# Minibinder substitutions against a Vagococcus Se/S carrier-like protein

Our target was a putative Se/S carrier protein-like domain-containing protein from Vagococcus, possibly just one domain of it.

Target sequence: MNEYYLLSFDSTHQAIKSETLLKGTDYTFRLIPTPGEITAGCGLTLKTEQDVHAIVDFLKERSITWHGLYQVISESGTKVYQEIK

Starting binder: SPSREEILDIADSLFERAVEFVEDGYPPQFFNVLKDFFKDDPELYEKMVEAVEEYMKNKDKEELREKAREIVLKYYKEHNQ

Folding the sequences together gives this model.
């Protein structure tokens, strides 16, 4: 099963700041163009295949806010986007 | 408020995204990213767009990086962020 997480942001400032903070860690991630299937305040979204809750906790401790958190499951070329509360 | 070192890290991240979006063929999406980043300063937005457009023509990464640093440093200086 091909599975990953998306973290969308309310602003580009928050997305970019998240990247600069995460670059100092061993967490794996990348910033991608925000998919049309999710809601966001900007065009940059964080994608990761690792434990997203660790990334979220790290960012919370550093006063980063985000717009939404999603789990994406891709099977046979079909993607399902599920918001995580 | 961020330190000079933090501001330069932000500028470098914006530079890396610019290079990546241009190389991956997504220039329109990146201009929307720039518009949001510089929403409080349309003149700096236009300068940054011009810098990215120049990079699309000449592929000079070092020039783009230095221009991004200058523009972002000016942005934070003028907006006290």
């Amino acid at each position: 099963m091909n599975e990953y997480y998306l973290l969308s942001f309310d602003s580009t400032h928050q997305a970019i700041k998240s990247e600069t903070l995460l670059k100092g860690t061993d967490y794996t991630f990348r910033l991608i163009p925000t998919p049309g299937e999710i809601t966001a305040g900007c065009g940059l979204t964080l994608k990761t295949e690792q434990d997203v809750h660790a990334i979220v906790d790290f960012l919370k401790e550093r006063s980063i806010t985000w717009h939404g958190l999603y789990q994406v499951i891709s099977e046979s070329g079909t993607k399902v986007y599920q918001e995580i509360k | 408020s961020p330190s000079r070192e933090e501001i330069l890290d932000i500028a470098d991240s914006l530079f890396e995204r610019a290079v990546e979006f241009v190389e991956d063929g997504y220039p329109p999406q990146f201009f929307n990213v720039l518009k949001d980043f510089f929403k409080d300063d349309p003149e700096l937005y236009e300068k940054m767009v011009e810098a990215v457009e120049e990079y699309m023509k000449n592929k000079d990464k070092e020039e783009l990086r230095e221009k991004a640093r200058e523009i972002v440093l000016k942005y934070y200086k003028e907006h006290n962020q």

Every structure and binding effect described here was computed, not measured.

## 1. I10Q

We began in the binder's first helix with I10Q, where Ile10 rested against the target's Ile16. Predicted binding hardly changed, so the starting binder remained our working design. Gln10 still reached that isoleucine, as did the binder's Ser13 now. Glutamine's methylene groups could apparently supply enough nonpolar surface here.

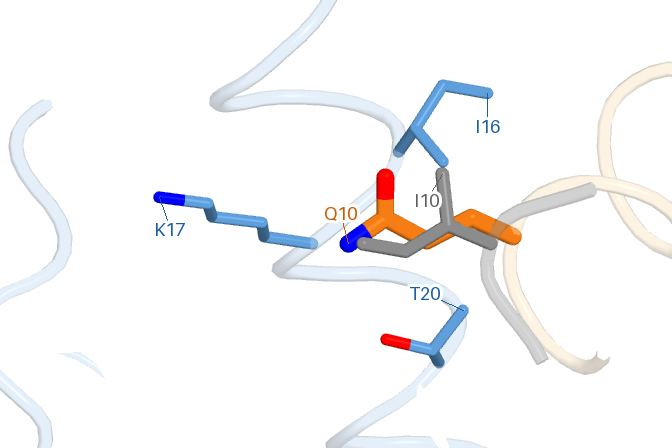
I10Q, with the old side chain in gray, the new one in orange, and target Ile16, Lys17 and Thr20 in blue. These views use one predicted model apiece and draw its polar contacts as dashes; a bond that most other predictions lack is treated as absent in the text.

## 2. F21R and V33A

Next came a pair, F21R and V33A. Phe21 in the first helix covered the target's Pro33 and Leu44, while Val33 in the second touched its Gly43 and Leu44. The mutant ranked lower and was set aside. It had no reliably predicted placement on the target. Putting a charge against a nonpolar patch could have been costly, but so could shrinking the valine, and this mutant could not separate the two.

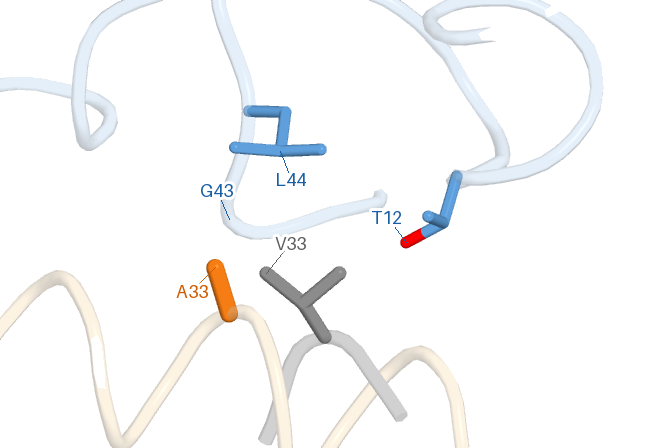
V33A beside target Thr12, Gly43 and Leu44.

## 3. L14R

With L14R, we replaced a first-helix leucine that lay against the target's Ile16. Predicted affinity decreased, and we kept the leucine. The bound arrangement became uncertain, plausibly because a long, charged side chain fitted poorly into a nonpolar spot.

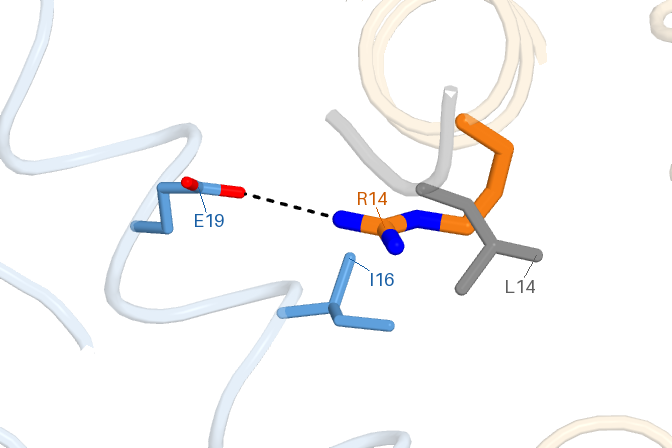
L14R near target Ile16 and Glu19.

## 4. Y76H

Y76H took us to the fourth helix, where Tyr76 only grazed the target's His13. The ranking held level, and the working design stood. His76 made no lasting contact, although the binder's Arg17 now leaned on the target's Glu19. The tyrosine had probably contributed little.

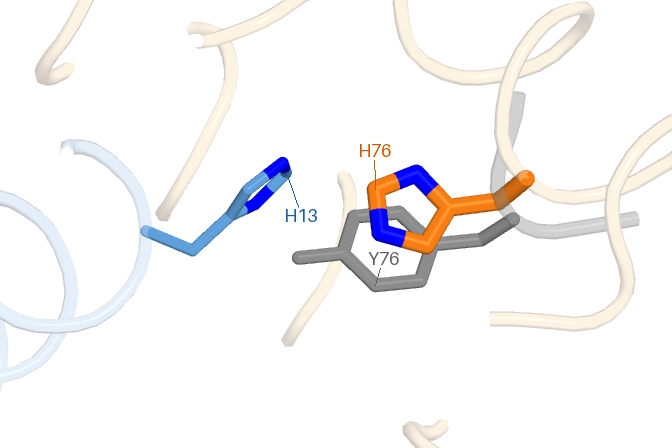
Y76H near target His13.

## 5. V33A

We then took V33A alone, trimming the valine that touched the target's Gly43 and Leu44. Predicted binding was far stronger, and this mutant became the working design.

Ala33 kept the contact with Leu44, and its backbone formed a hydrogen bond to the target's Thr12. The binder's Gln29 reached target Pro33, while its Arg17 settled against target Glu19 and no longer sat near the like charge of target Lys23. A smaller side chain likely let the second helix draw closer, and alanine also suits a helix better than valine does. Looking back, this pointed to F21R as the liability in the earlier pair.

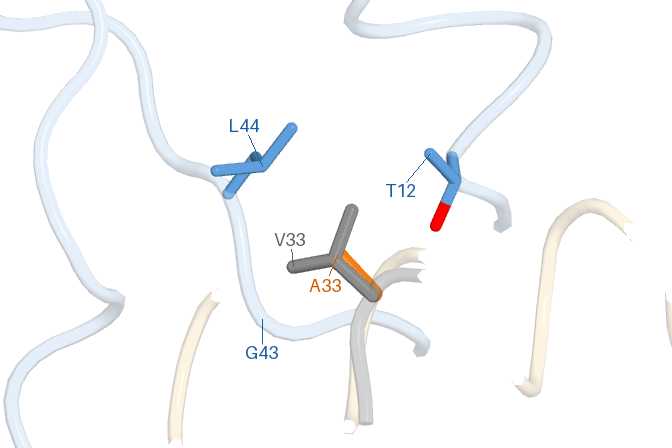
V33A with target Thr12, Gly43 and Leu44.

## 6. F37T

One helical turn along, F37T replaced a ring that lay against the target's Thr12 and His13, at a residue whose backbone also hydrogen-bonded to His13. This was expected to hurt badly, so Phe37 stayed. No dependable complex emerged. Short, branched threonine presumably could not cover the surface that the ring had.

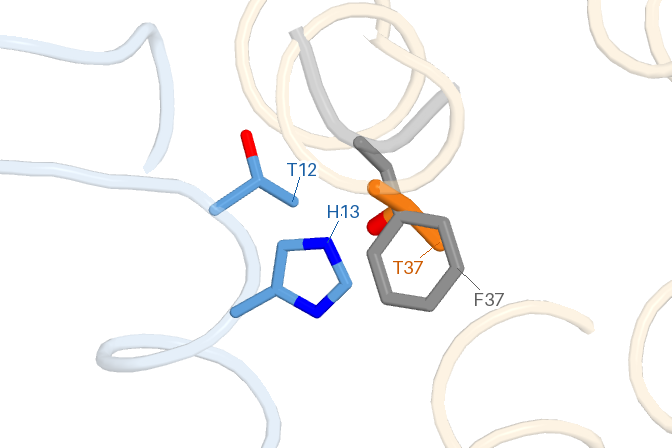
F37T laid onto the earlier design's pose, beside target Thr12 and His13.

## 7. D36N and E53R

Here we combined D36N with E53R. Asp36, in the second helix, nestled against the target's Thr12 and hydrogen-bonded to both its side chain and its backbone. Glu53, in the third helix, had no regular partner on the target. Predicted affinity fell steeply, and neither substitution was kept. The binder's position was unresolved. Asp36 was the likelier suspect, given its contacts, but the charge reversal could also have mattered.

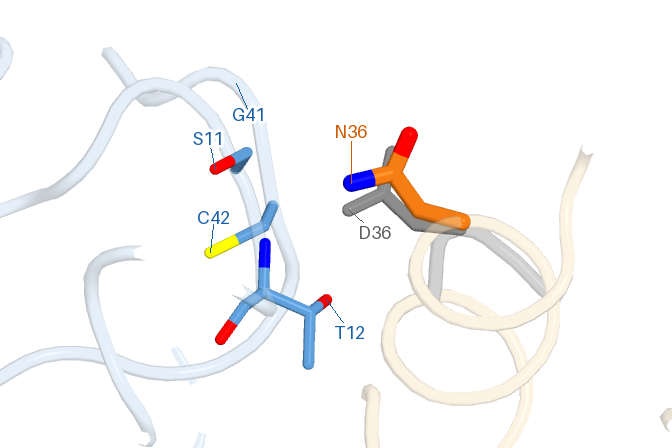
D36N laid onto the earlier design's pose, among target Ser11, Thr12, Gly41 and Cys42.

## 8. D36N

D36N by itself changed only the aspartate that held the target's Thr12. The mutant ranked far lower and was dropped. Again there was no trustworthy bound structure, so E53R was not needed for the loss. Asparagine has nearly the same shape, but trades a charged hydrogen-bond acceptor for a neutral amide, which may have loosened the hold on Thr12 in this background.

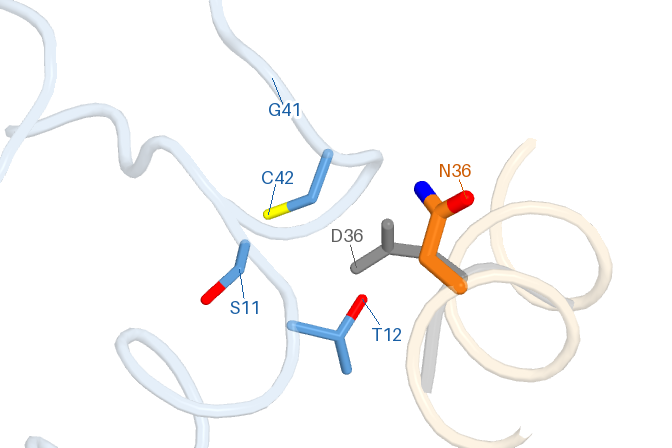
D36N alone, laid onto the earlier design's pose by target Ser11, Thr12, Gly41 and Cys42.

## 9. S13F and F30M

Our next mutant carried S13F and F30M. Ser13, in the first helix, touched the target's Ile16 and hydrogen-bonded to its Glu19; Phe30, in the second, had no persistent target contact. Predicted affinity increased, and both substitutions entered the working design.

Phe13 spread across the target's Ile16, Glu19, Leu31 and Leu44, while Met30 stayed out of contact. The binder's Arg17 shifted from target Glu19 toward Leu44, and its Asn32 met target Cys42 and hydrogen-bonded to the Gly43 backbone. Binder Leu14 let go of target Ile16, and binder Glu16 lost its salt bridge to target Lys23. Covering a nonpolar patch may have outweighed these losses, though the gain belonged to the pair.

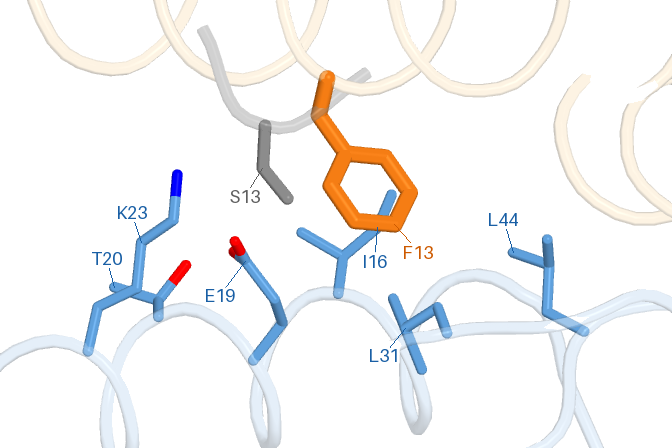
S13F among target Ile16, Glu19, Thr20, Lys23, Leu31 and Leu44.

## 10. D36N

On this new background we revisited D36N. Asp36 now touched the target's Ser11 while still hydrogen-bonding to Thr12. Predicted binding was much weaker, and the aspartate stayed.

Asn36 had no stable contact with the target. The binder's Arg17 left target Leu31 and Leu44 and formed a salt bridge with Glu19, and its Asn32 parted from target Cys42. Losing the hold on Thr12 seemed to have shifted the wider interface.

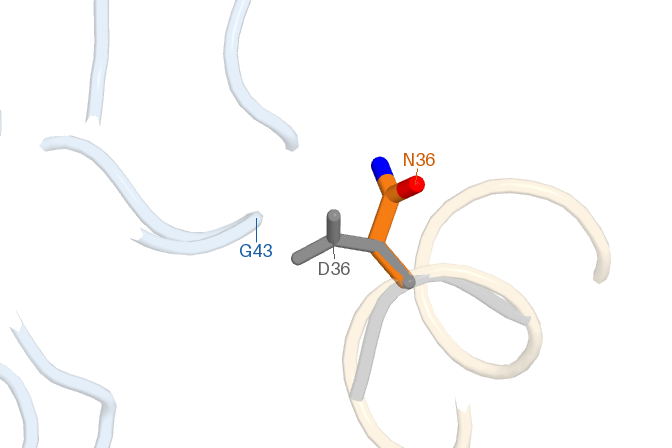
D36N near target Gly43, with the old binder laid onto the new pose.

## 11. P28D

P28D altered a proline near the start of the second helix that had no sustained contact with the target. The substitution was expected to help, and we carried it forward. Asp28 did not engage the target either, so the contacts offered no explanation. Aspartate often stabilizes the amino end of a helix, which was one possibility.

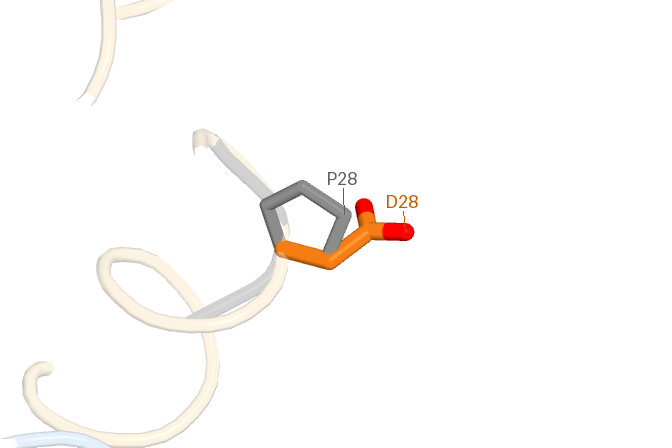
P28D, with no target residue close enough to be drawn.

## 12. Q29N

Next door, Q29N shortened a glutamine that rested on the target's Pro33. Predicted affinity was essentially unchanged, and we retained Gln29. Asn29 kept that contact, reached the target's Gly43 and hydrogen-bonded to its Thr34 backbone. An exposed hydrogen bond may simply have replaced one to water.

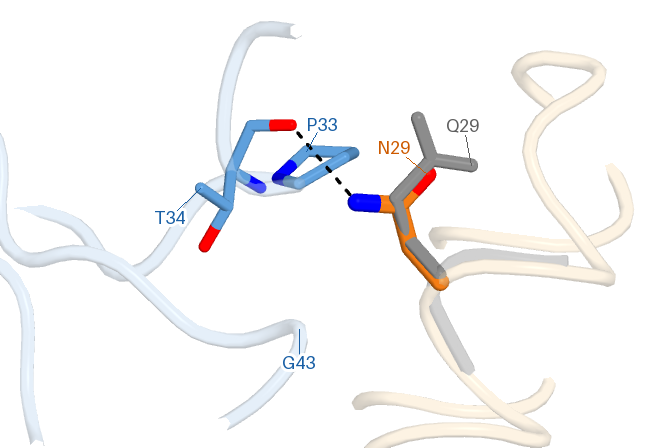
Q29N beside target Pro33, Thr34 and Gly43.

## 13. D36N

We applied D36N again, now with Asp28 present. Asp36 sat against the target's Ser11 and Cys42 and kept its hydrogen bonds to Thr12. The ranking dropped sharply, leaving the working design as it was. The mutant could not be placed with any certainty, suggesting that this background also relied on the carboxylate.

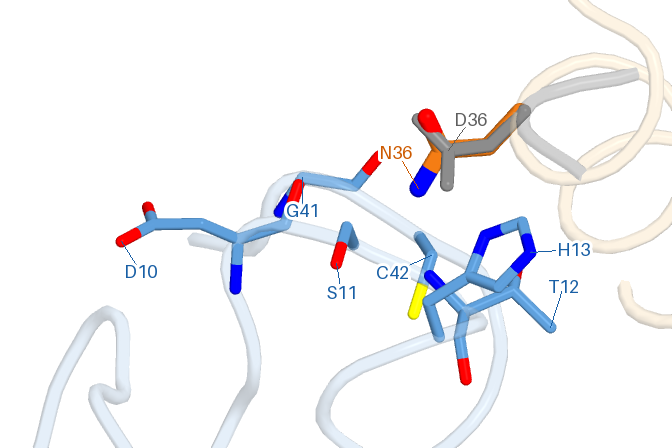
D36N laid onto the earlier design's pose, among target Asp10, Ser11, Thr12, His13, Gly41 and Cys42.

## 14. N80P

N80P lay in the binder's tail, where Asn80 had no consistent contact with the target. It made no appreciable difference to predicted binding and was not adopted. Pro80 was likewise uninvolved, and a loose terminus could probably absorb its rigidity.

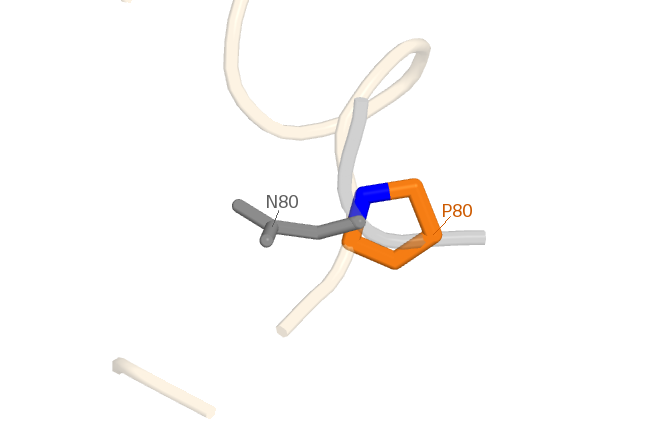
N80P, with no target residue near enough to show.

## 15. F37H

F37H exchanged one ring for another, at a point where Phe37 covered the target's Thr12, His13 and Ile16. Predicted affinity decreased greatly, so we kept phenylalanine. His37 touched only Thr12. Taken with the threonine mutant, this suggested that the site needed a large nonpolar face, which a smaller, polar ring could not provide.

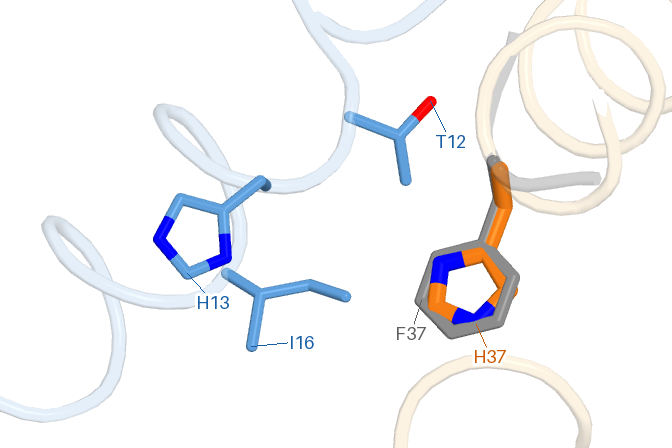
F37H against target Thr12, His13 and Ile16.

## 16. E23R and D36N

This mutant paired E23R with D36N. Glu23, in the first helix, had no enduring target contact, while Asp36 touched the target's Ser11 and Cys42 and hydrogen-bonded to its Thr12. The pair ranked about level with the working design, which we kept.

Asn36 preserved those contacts and added hydrogen bonds to the backbone of the target's Asp10 and Gly41. The backbone of the binder's Phe37 bonded to target His13. Yet Arg23 stayed clear of the target, so the contacts did not explain why it offset the earlier loss. Asparagine evidently could fit here, but whether it did depended on the rest of the binder.

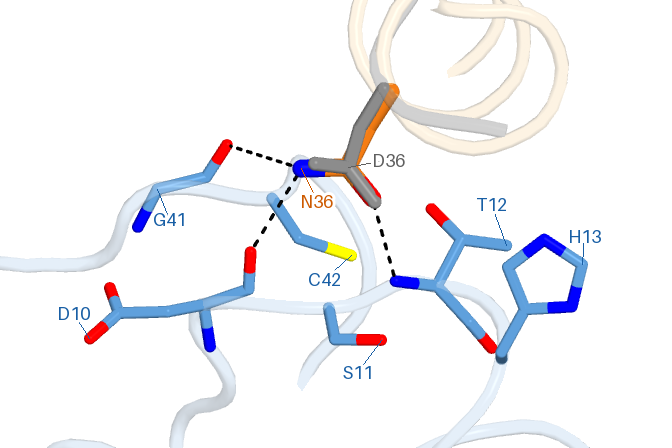
D36N surrounded by target Asp10, Ser11, Thr12, His13, Gly41 and Cys42.

## 17. Q29N and Y55F

We next joined Q29N to Y55F. Gln29 lay on the target's Pro33, and Tyr55, in the third helix, made no regular target contact. Predicted binding was neither stronger nor weaker to any real degree, and both substitutions were left out.

Asn29 touched the target's Pro33 and Gly43 and hydrogen-bonded to the backbone of Thr34 and Gly43, while Phe55 remained uninvolved. The binder's Arg17 formed a salt bridge with target Glu19, but its Asn32 lost target Cys42 and the bond to Gly43. The asparagines may merely have traded roles.

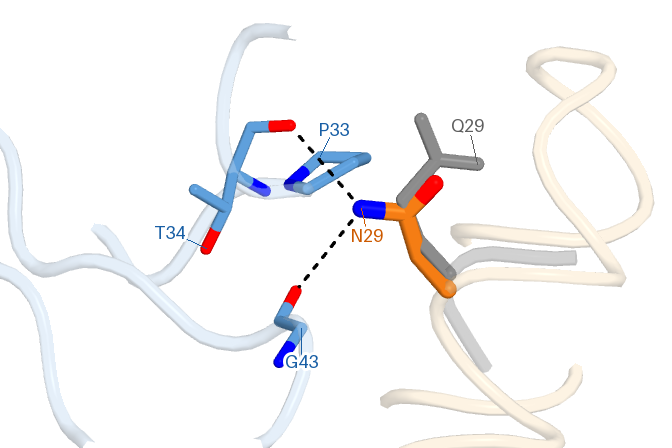
Q29N with target Pro33, Thr34 and Gly43.

## 18. F13Q

F13Q replaced the ring spanning the target's Ile16, Glu19, Leu31 and Leu44. The change was expected to hurt, and Phe13 stayed.

Gln13 still touched Ile16 and Glu19 and hydrogen-bonded to the target's Thr20, but it missed both leucines. The binder's Leu14 regained target Ile16, and its Arg17 made a salt bridge to target Glu19. However, Arg17 lost target Leu44, and binder Phe37 lost target Ile16. The polar gains apparently could not replace the nonpolar coverage, supporting a role for Phe13 in the earlier improvement.

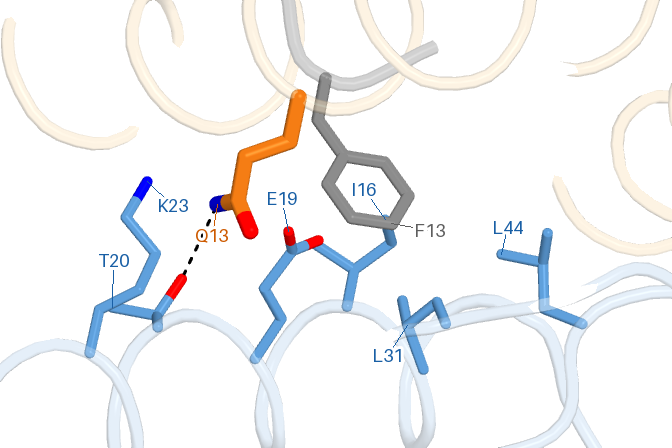
F13Q among target Ile16, Glu19, Thr20, Lys23, Leu31 and Leu44.

## What the predictions favored

The best design carried S13F, P28D, F30M and V33A. It ranked far above the starting binder, with a confidently predicted interface.

Final binder: SPSREEILDIADFLFERAVEFVEDGYPDQMFNALKDFFKDDPELYEKMVEAVEEYMKNKDKEELREKAREIVLKYYKEHNQ

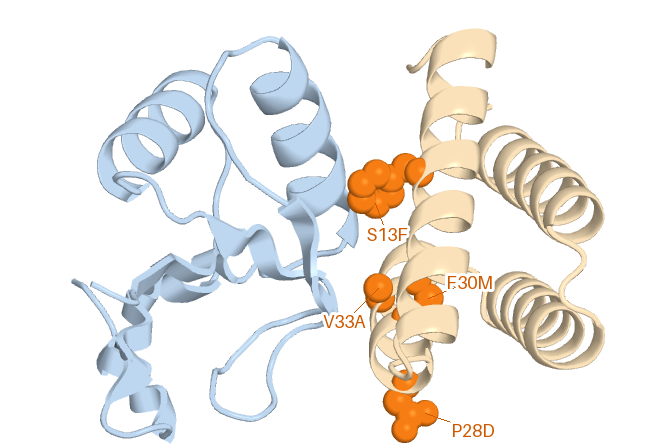
The final complex, with the target in pale blue, the binder in pale orange, and side chains that differ from the start as orange spheres.

The predictions favored broad nonpolar coverage from the binder's first two helices. Phe13 spanned the target's Ile16, Glu19, Leu31 and Leu44; Phe21 covered its Ile32, Pro33 and Leu44; and Phe37 lay over its Thr12, His13 and Ile16. Around them, the binder's Ile10 met target Ile16, Arg17 met target Leu44, and Tyr26 and Gln29 met target Pro33.

Close to the target's Thr12, they favored a small side chain at binder position 33, where alanine allowed a backbone hydrogen bond, and aspartate at position 36. Asparagine there kept pace only alongside E23R. The binder's Asn32 added a bond to the target's Gly43 backbone, and Asp28 was preferred without touching the target.

The things to avoid, by these predictions, were smaller polar residues at binder positions 13 and 37, valine's extra bulk at 33, and arginine at 14 and probably 21. Extra hydrogen bonds at position 29 brought no predicted gain; this target seemed to reward a close fit at Thr12 and well-covered nonpolar surface.